# Mutating a minibinder against a phage integrase domain

A phenylalanine sits on a helix of the target, offering a hydrophobic ring in a site rich in arginines. The target is the N-terminal SAM-like domain of a phage integrase from Mycobacteriales, and the binder is a helical protein of 74 residues.

Target sequence: MMTVRVQRVDEGYRLGGDWEGLDSANAFLTHLAGRGFSAATVRAYAFDVANLARFLTERDVTLSEVQAPLVFDWIDWQGVRRTGRPQPGSAAASTVNRRVAAVRALFEYLAMTGRRGNNPVPSPRRGQGCAARSAAC

Starting binder: GLEEVFALADRLGIPDAFMTSVENHMTRHGDLRLALDLAAAELSPEERAAFEAHRPEFERAFRRLYYGTDEEEQ

Backbone model:
């Protein structure tokens, strides 16, 4: 059975499947829709959170256990190696930056609603993406 | 990128399950052509026909998504 899927619903998008973070992620997606984010934005965020969910599931790590070093591991996991061998989850720098932005918003929501004490995702400086600077996000 | 894939899929009636399948196969195999072939095999006959009629457009959009270029293969 696939672990995480994106599902269209009447008022937007939700995640389905078998992942411990589903309730948290769906609360976030519902919150975005309630704040007036477009369906297209919510859809894109749903797929970005699903990407994180696949990574966390492979490593048996829960949303509450995520810390900054693991976020950097997730970013590296998405990158294409210079050896020319694609890695699972490979993605262009612009795609990685978009995923990081969506996941940052997720963790900000979780921190804001008291599910975590902090946001483990670094903020980019002056619009530079995390993929362009591995340690200096 | 992702917006392009969504626009194509919506125009052609291809469900979000297709995008989920492509991403799952990319995670497992890291091979776009293989991931697209496997995901397309999971579509209904009507959906698969629509995808195949527009496969070059999907491949360009997915290459932009995963590799950052719209240039055809290599």
């Amino acid at each position: 059975m696939m672990t995480v899927r994106v599902q269209r619903v009447d008022e937007g998008y939700r995640l389905g499947g078998d992942w411990e973070g589903l309730d948290s992620a769906n609360a976030f997606l519902t919150h975005l829709a309630g704040r007036g984010f477009s369906a297209a934005t919510v859809r894109a965020y749903a797929f970005d959170v699903a990407n994180l969910a696949r990574f966390l599931t492979e490593r048996d790590v829960t949303l509450s256990e995520v810390q900054a070093p693991l976020v950097f591991d997730w970013i590296d996991w998405q990158g294409v190696r210079r050896t020319g061998r694609p890695q699972p989850g490979s993605a262009a720098a612009s795609t990685v930056n978009r995923r990081v932005a969506a996941v940052r918003a997720l963790f900000e929501y979780l921190a804001m609603t008291g599910r975590r004490g902090n946001n483990p995702v670094p903020s980019p400086r002056r619009g530079q993406g995390c993929a362009a600077r591995s340690a200096a996000c | 990128g992702l917006e392009e894939v969504f626009a194509l899929a919506d125009r052609l009636g291809i469900p979000d399950a297709f995008m989920t399948s492509v991403e799952n196969h990319m995670t497992r195999h890291g091979d776009l052509r293989l991931a697209l072939d496997l995901a397309a095999a999971e579509l209904s006959p009507e959906e698969r026909a629509a995808f195949e009629a527009h496969r070059p457009e999907f491949e360009r959009a997915f290459r932009r998504l995963y590799y950052g270029t719209d240039e055809e293969e290599q």

Every interface here is generated by a model, and every effect on binding is predicted from those structures, not measured.

That phenylalanine is target Phe47, and binder Phe6, Asp16 and Met19 initially lie against it. Nearby, acidic binder residues pair with target Arg43, Arg54 and Arg99. All mutations are in the binder, and each mutant is made from and compared with the working design, the best so far.

## Leu2Gly and Glu23Arg

Leu2 rests against target Ala44 and Arg98, while Glu23 forms salt bridges with target Arg54 and Arg99. The pair of mutations is predicted to destabilize the complex greatly. No reliable binding mode emerges. Glycine removes a packing side chain and arginine brings positive charge toward positive partners, so either could be responsible.

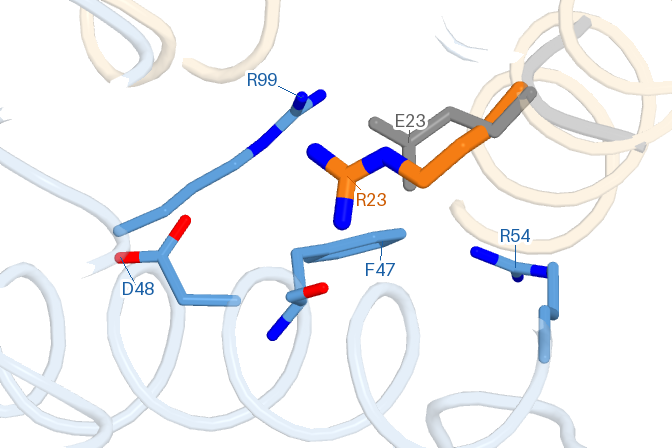
Glu23Arg overlaid on the earlier pose, with the old side chain gray, the new one orange, and target Phe47, Asp48, Arg54 and Arg99 blue. Each close-up shows one of several predicted models, with close polar atoms joined by dashes; only those that persist from model to model count as bonds in the text.

## Glu3Gly

Glu3, in the first helix, has no lasting contact with the target. Glycine here is predicted to be harmless, with affinity about the same. It makes no steady contact either, which probably explains the indifference. The working design keeps Glu3.

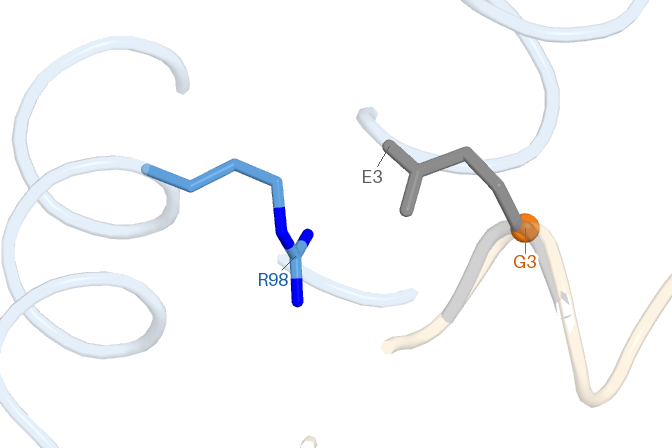
Glu3Gly with target Arg98.

## Asn24Arg, Leu65Phe and Tyr66Phe

Asn24 touches target Met2 and hydrogen-bonds to Arg54. In the fourth helix, Leu65 meets target Thr95 through packing and a backbone hydrogen bond, and Tyr66 grazes target Ala92 and Arg99. Predicted affinity is lower, and the mutant is dropped. Its placement is uncertain. Repulsion between the new arginine and target Arg54 is plausible, but the three effects cannot be separated.

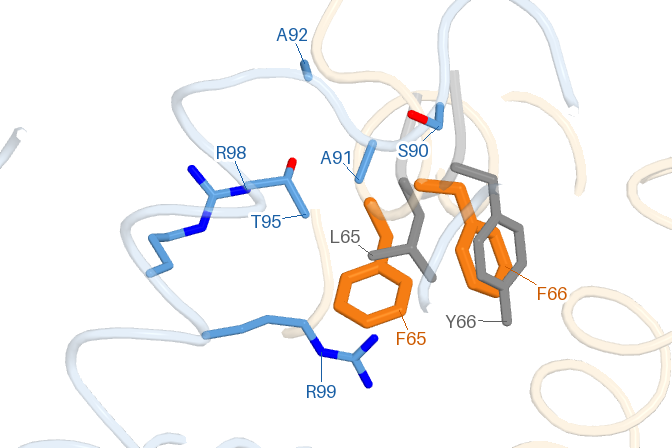
Tyr66Phe and Leu65Phe with target Ala92, Thr95, Arg98 and Arg99.

## Glu3Asp and Phe6Ile

Glu3 lacks a steady partner, whereas Phe6 nestles against target Arg43, Ala44 and Phe47. This combination is predicted to be very harmful, and the model cannot place it with confidence. Since position 3 tolerates glycine, losing the aromatic ring is the likelier cause.

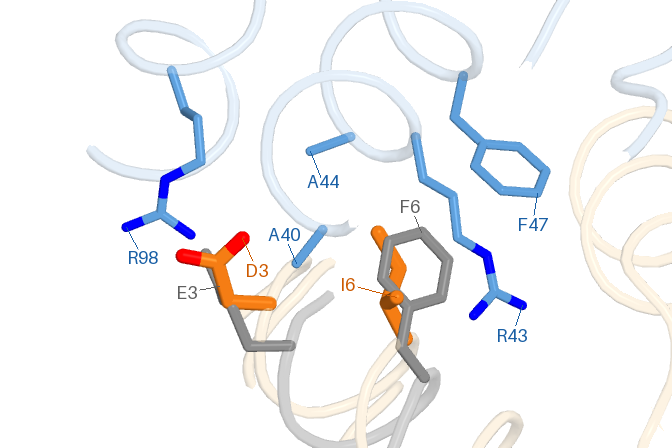
Phe6Ile and Glu3Asp with target Arg43, Ala44, Phe47 and Arg98.

## Val5Ala, Thr20Ile and Leu65Ala

Val5 makes no persistent target contact, Thr20 leans on target Arg5, and Leu65 meets target Thr95. Predicted affinity is far lower, with no dependable pose. The alanines may weaken packing within the binder or at the interface, while isoleucine removes a hydroxyl near a charged residue.

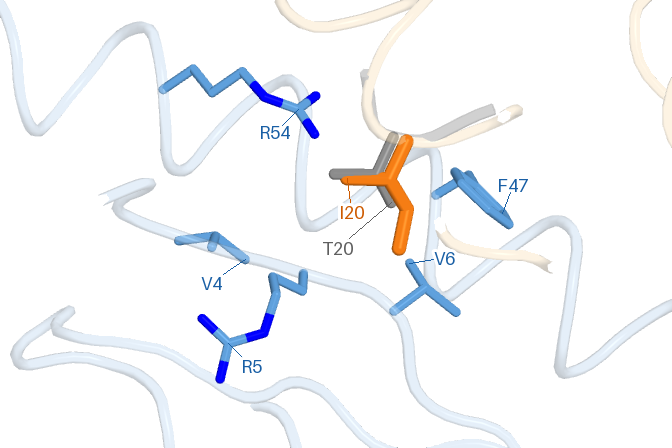
Thr20Ile overlaid on the earlier pose, with target Arg5, Val6, Phe47 and Arg54.

## Asp16Tyr and Leu65Trp

Asp16, in the second helix, forms a salt bridge with target Arg43 and touches Phe47; Leu65 lies against target Thr95. Introducing both aromatics is predicted to destabilize the complex severely. Their contacts are unresolved, but the lost charge pair, the added bulk or both could account for it.

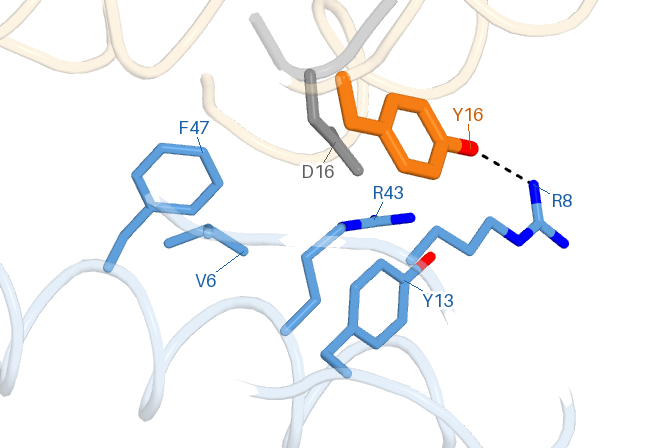
Asp16Tyr with target Arg8, Tyr13, Arg43 and Phe47.

## Thr20Asp

Thr20 contacts Arg5 on a strand of the target. Aspartate is predicted to be helpful, and this mutant replaces the starting sequence as the working design. Asp20 keeps that contact and adds a hydrogen bond to the backbone of target Val6, although binder Glu23 loses its salt bridge to target Arg54. The new bond and a negative charge among arginines probably outweigh that loss.

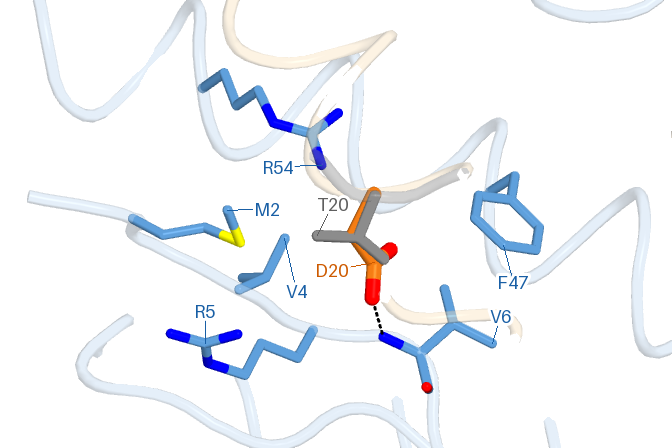
Thr20Asp with target Arg5, Val6, Phe47 and Arg54.

## Leu65Val and Tyr67Phe

The backbone of Leu65 hydrogen-bonds to target Thr95, and Tyr67 only brushes target Pro88 and Ala91. Together the mutations give much lower predicted affinity and no trustworthy pose. Valine is less suited to helices than leucine, but these light contacts do not explain so large a loss.

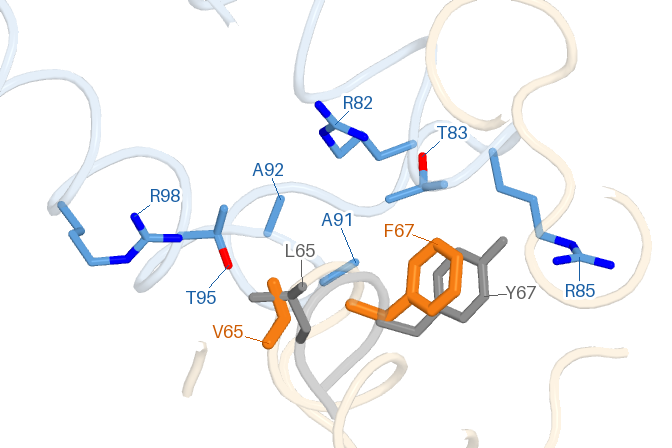
Tyr67Phe and Leu65Val with target Ala91, Ala92, Thr95 and Arg98.

## Ser21Trp

Ser21, in the second helix, makes glancing contact with target Met2. Tryptophan alone is predicted to be very harmful. The binder no longer settles into a clear position, perhaps because the large ring does not fit where serine sits.

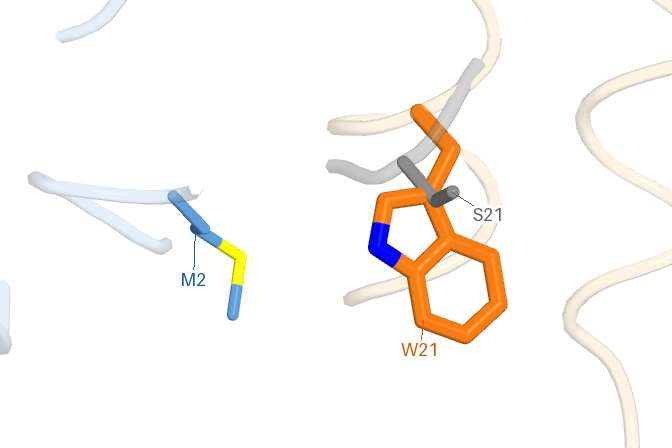
Ser21Trp with target Met2.

## Leu2Ile, Phe6Tyr and Asp20Lys

Leu2 touches target Ala44 and Arg98, and Phe6 touches target Arg43, Ala44 and Phe47. Asp20 engages target Arg5 and the Val6 backbone. Predicted affinity is far lower for this mutant, whose orientation is unclear. Lysine reverses the charge and cannot accept a hydrogen bond as aspartate does, though the other two mutations may contribute.

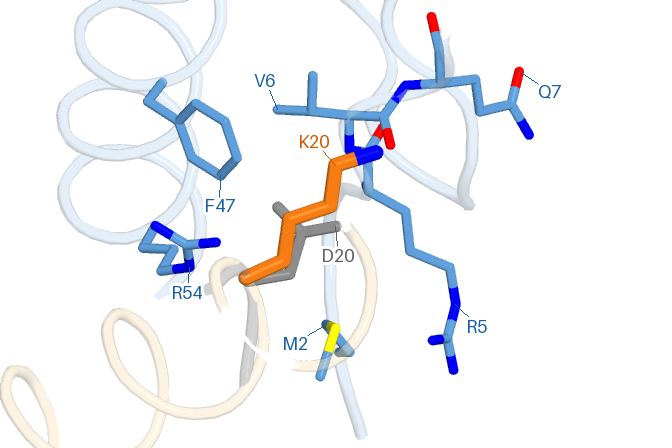
Asp20Lys overlaid on the earlier pose, with target Arg5, Val6, Phe47 and Arg54.

## Leu2Trp and Gly30Gln

Leu2 sits against target Ala44 and Arg98, while Gly30, in a loop, skims target Arg81. The mutations are predicted to stabilize the complex, and both enter the working design. The binder shifts, with Trp2 contacting target Ala44 and Phe47 and hydrogen-bonding to Asp48. An indole offers both a broad hydrophobic face and an NH donor, which seems to suit this spot. Gln30 has no steady partner, but neither mutation is tested alone.

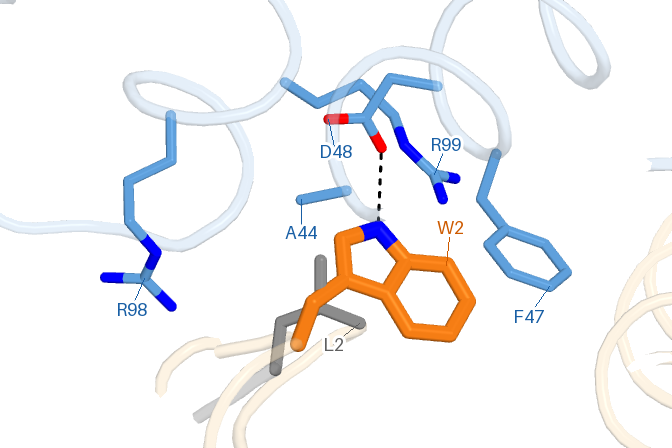
Leu2Trp with target Ala44, Phe47, Asp48 and Arg98.

## Asp20Glu

Asp20 touches target Arg5, bonds to the Val6 backbone and now also forms a salt bridge with Arg54. Lengthening it by one carbon is predicted to be harmful, so aspartate stays. Glutamate retains all these interactions and adds packing against target Val6 and Phe47, so the contacts do not explain the result. A more flexible side chain may cost more to hold in place.

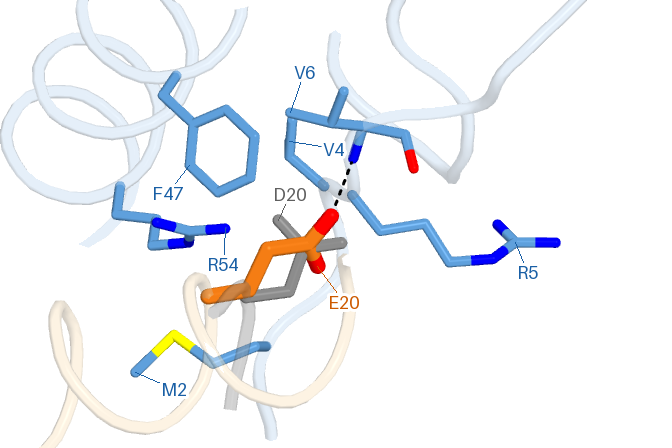
Asp20Glu with target Arg5, Val6, Phe47 and Arg54.

## Glu23Asp, Thr27Ser and Leu65Phe

Glu23 pairs with target Arg99, Thr27 rests on target Trp77, and Leu65 bonds through its backbone to target Thr95. Predicted affinity is higher, and all three mutations are carried forward.

Those contacts survive in a shifted pose. Asp23 and Ser27 both hydrogen-bond to target Asn51, Phe65 adds packing against target Thr95, and binder Arg28 gains a salt bridge with target Glu58. The smaller polar side chains may let the second helix seat better, but the credit belongs to the combination.

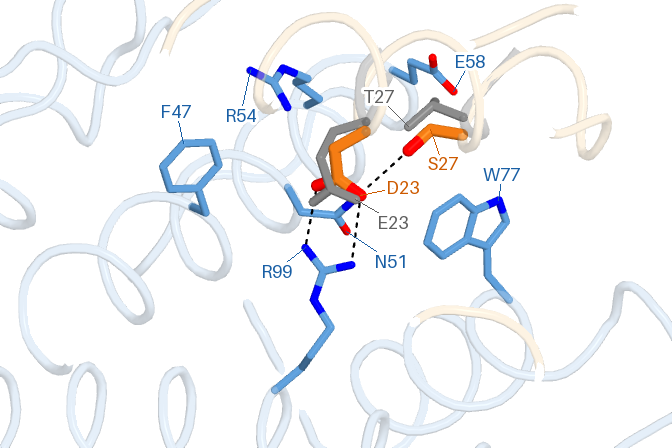
Glu23Asp and Thr27Ser with target Asn51, Glu58, Trp77 and Arg99.

## Asp10Gly and Asp16Met

Both aspartates form salt bridges with target Arg43, and Asp16 also touches target Phe47. Replacing them is predicted to destabilize the complex greatly. No convincing arrangement is found, probably because Arg43 loses both acidic partners; glycine may also loosen the first helix.

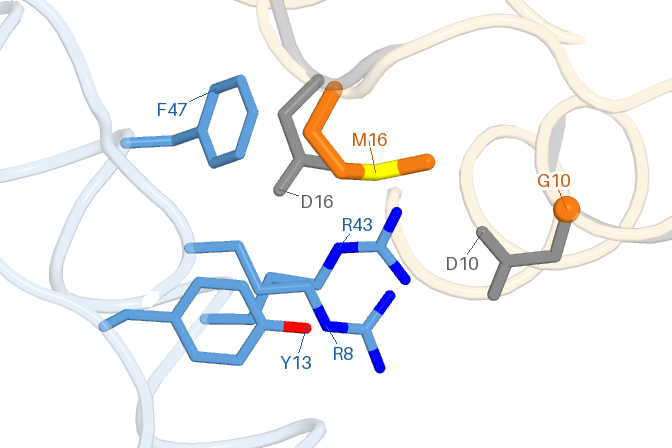
Asp16Met and Asp10Gly overlaid on the earlier pose, with target Arg8, Tyr13, Arg43 and Phe47.

## Asp16Ile and Arg28Ile

Asp16 pairs with target Arg43 beside Phe47, and Arg28 pairs with target Glu58. The two isoleucines are predicted to be very harmful, leaving the binding geometry undetermined. Neither can form a salt bridge, so the second helix probably loses an anchor near each end.

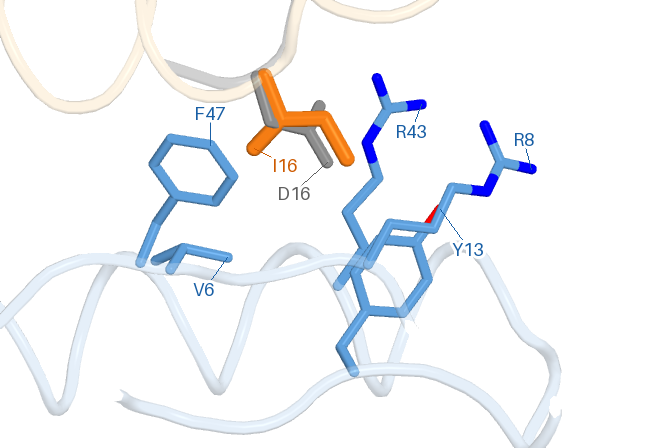
Asp16Ile overlaid on the earlier pose, with target Arg8, Tyr13, Arg43 and Phe47.

## Trp2Arg

Trp2 lies against target Ala44 and Phe47 and hydrogen-bonds to Asp48. With arginine, predicted affinity is much lower, so tryptophan stays. Arg2 touches target Ala44, bonds to its backbone and forms a salt bridge with Asp48, while binder Asp23 gains one with target Arg54. However, Arg2 gives up the Phe47 contact and sits near positively charged target Arg99. Those costs apparently exceed the value of the new salt bridges.

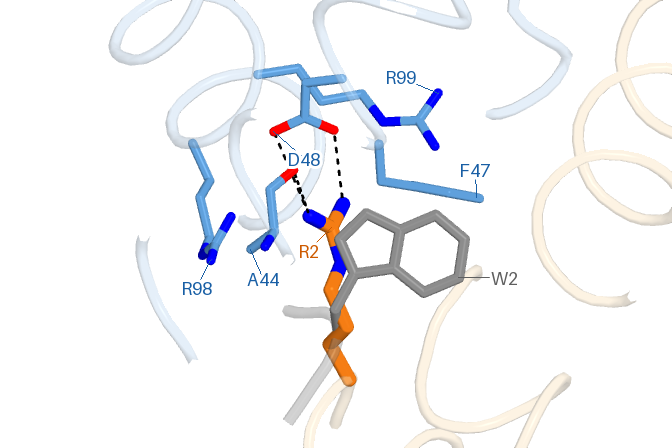
Trp2Arg with target Ala44, Phe47, Asp48 and Arg99.

## What this target wants from a binder

The best design carries Leu2Trp, Thr20Asp, Glu23Asp, Thr27Ser, Gly30Gln and Leu65Phe. Its interface is modelled with confidence, and its predicted affinity is far higher than that of the starting binder.

Final binder: GWEEVFALADRLGIPDAFMDSVDNHMSRHQDLRLALDLAAAELSPEERAAFEAHRPEFERAFRRFYYGTDEEEQ

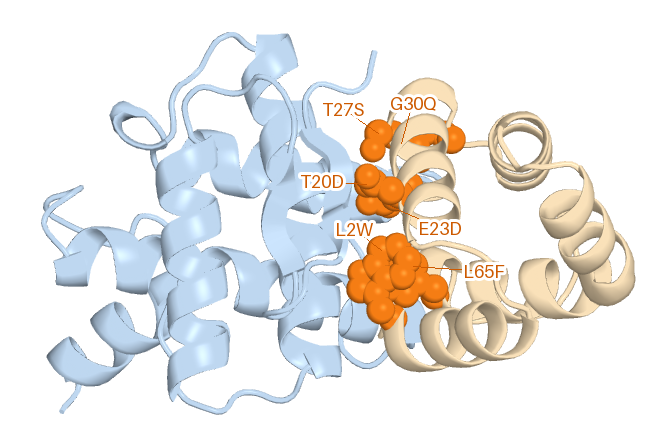
The final complex, with the target pale blue, the binder pale orange and the mutated side chains as orange spheres.

The predictions favor a hydrophobic cover for target Phe47, supplied by binder Trp2, Phe6 and Met19, with the tryptophan also bonding to target Asp48. Around it they favor acids facing the target's arginines: Asp10 and Asp16 for Arg43, Asp20 for Arg54, and Asp23 for Arg99. The clearest evidence is at position 20, where aspartate reaches the target Val6 backbone and outperforms both threonine and glutamate.

Farther out, the favored design places a small polar Ser27 by target Asn51 and Trp77, a basic Arg28 opposite target Glu58, and a hydrophobic Phe65 against target Thr95. These preferences rest only on combined mutations.

The predictions argue against arginine at position 2 and tryptophan at position 21. Less directly, they disfavor removing or reversing the interface acids and replacing Phe6. Extra contacts alone do not ensure higher predicted affinity, since side-chain length and neighboring charges also appear to matter.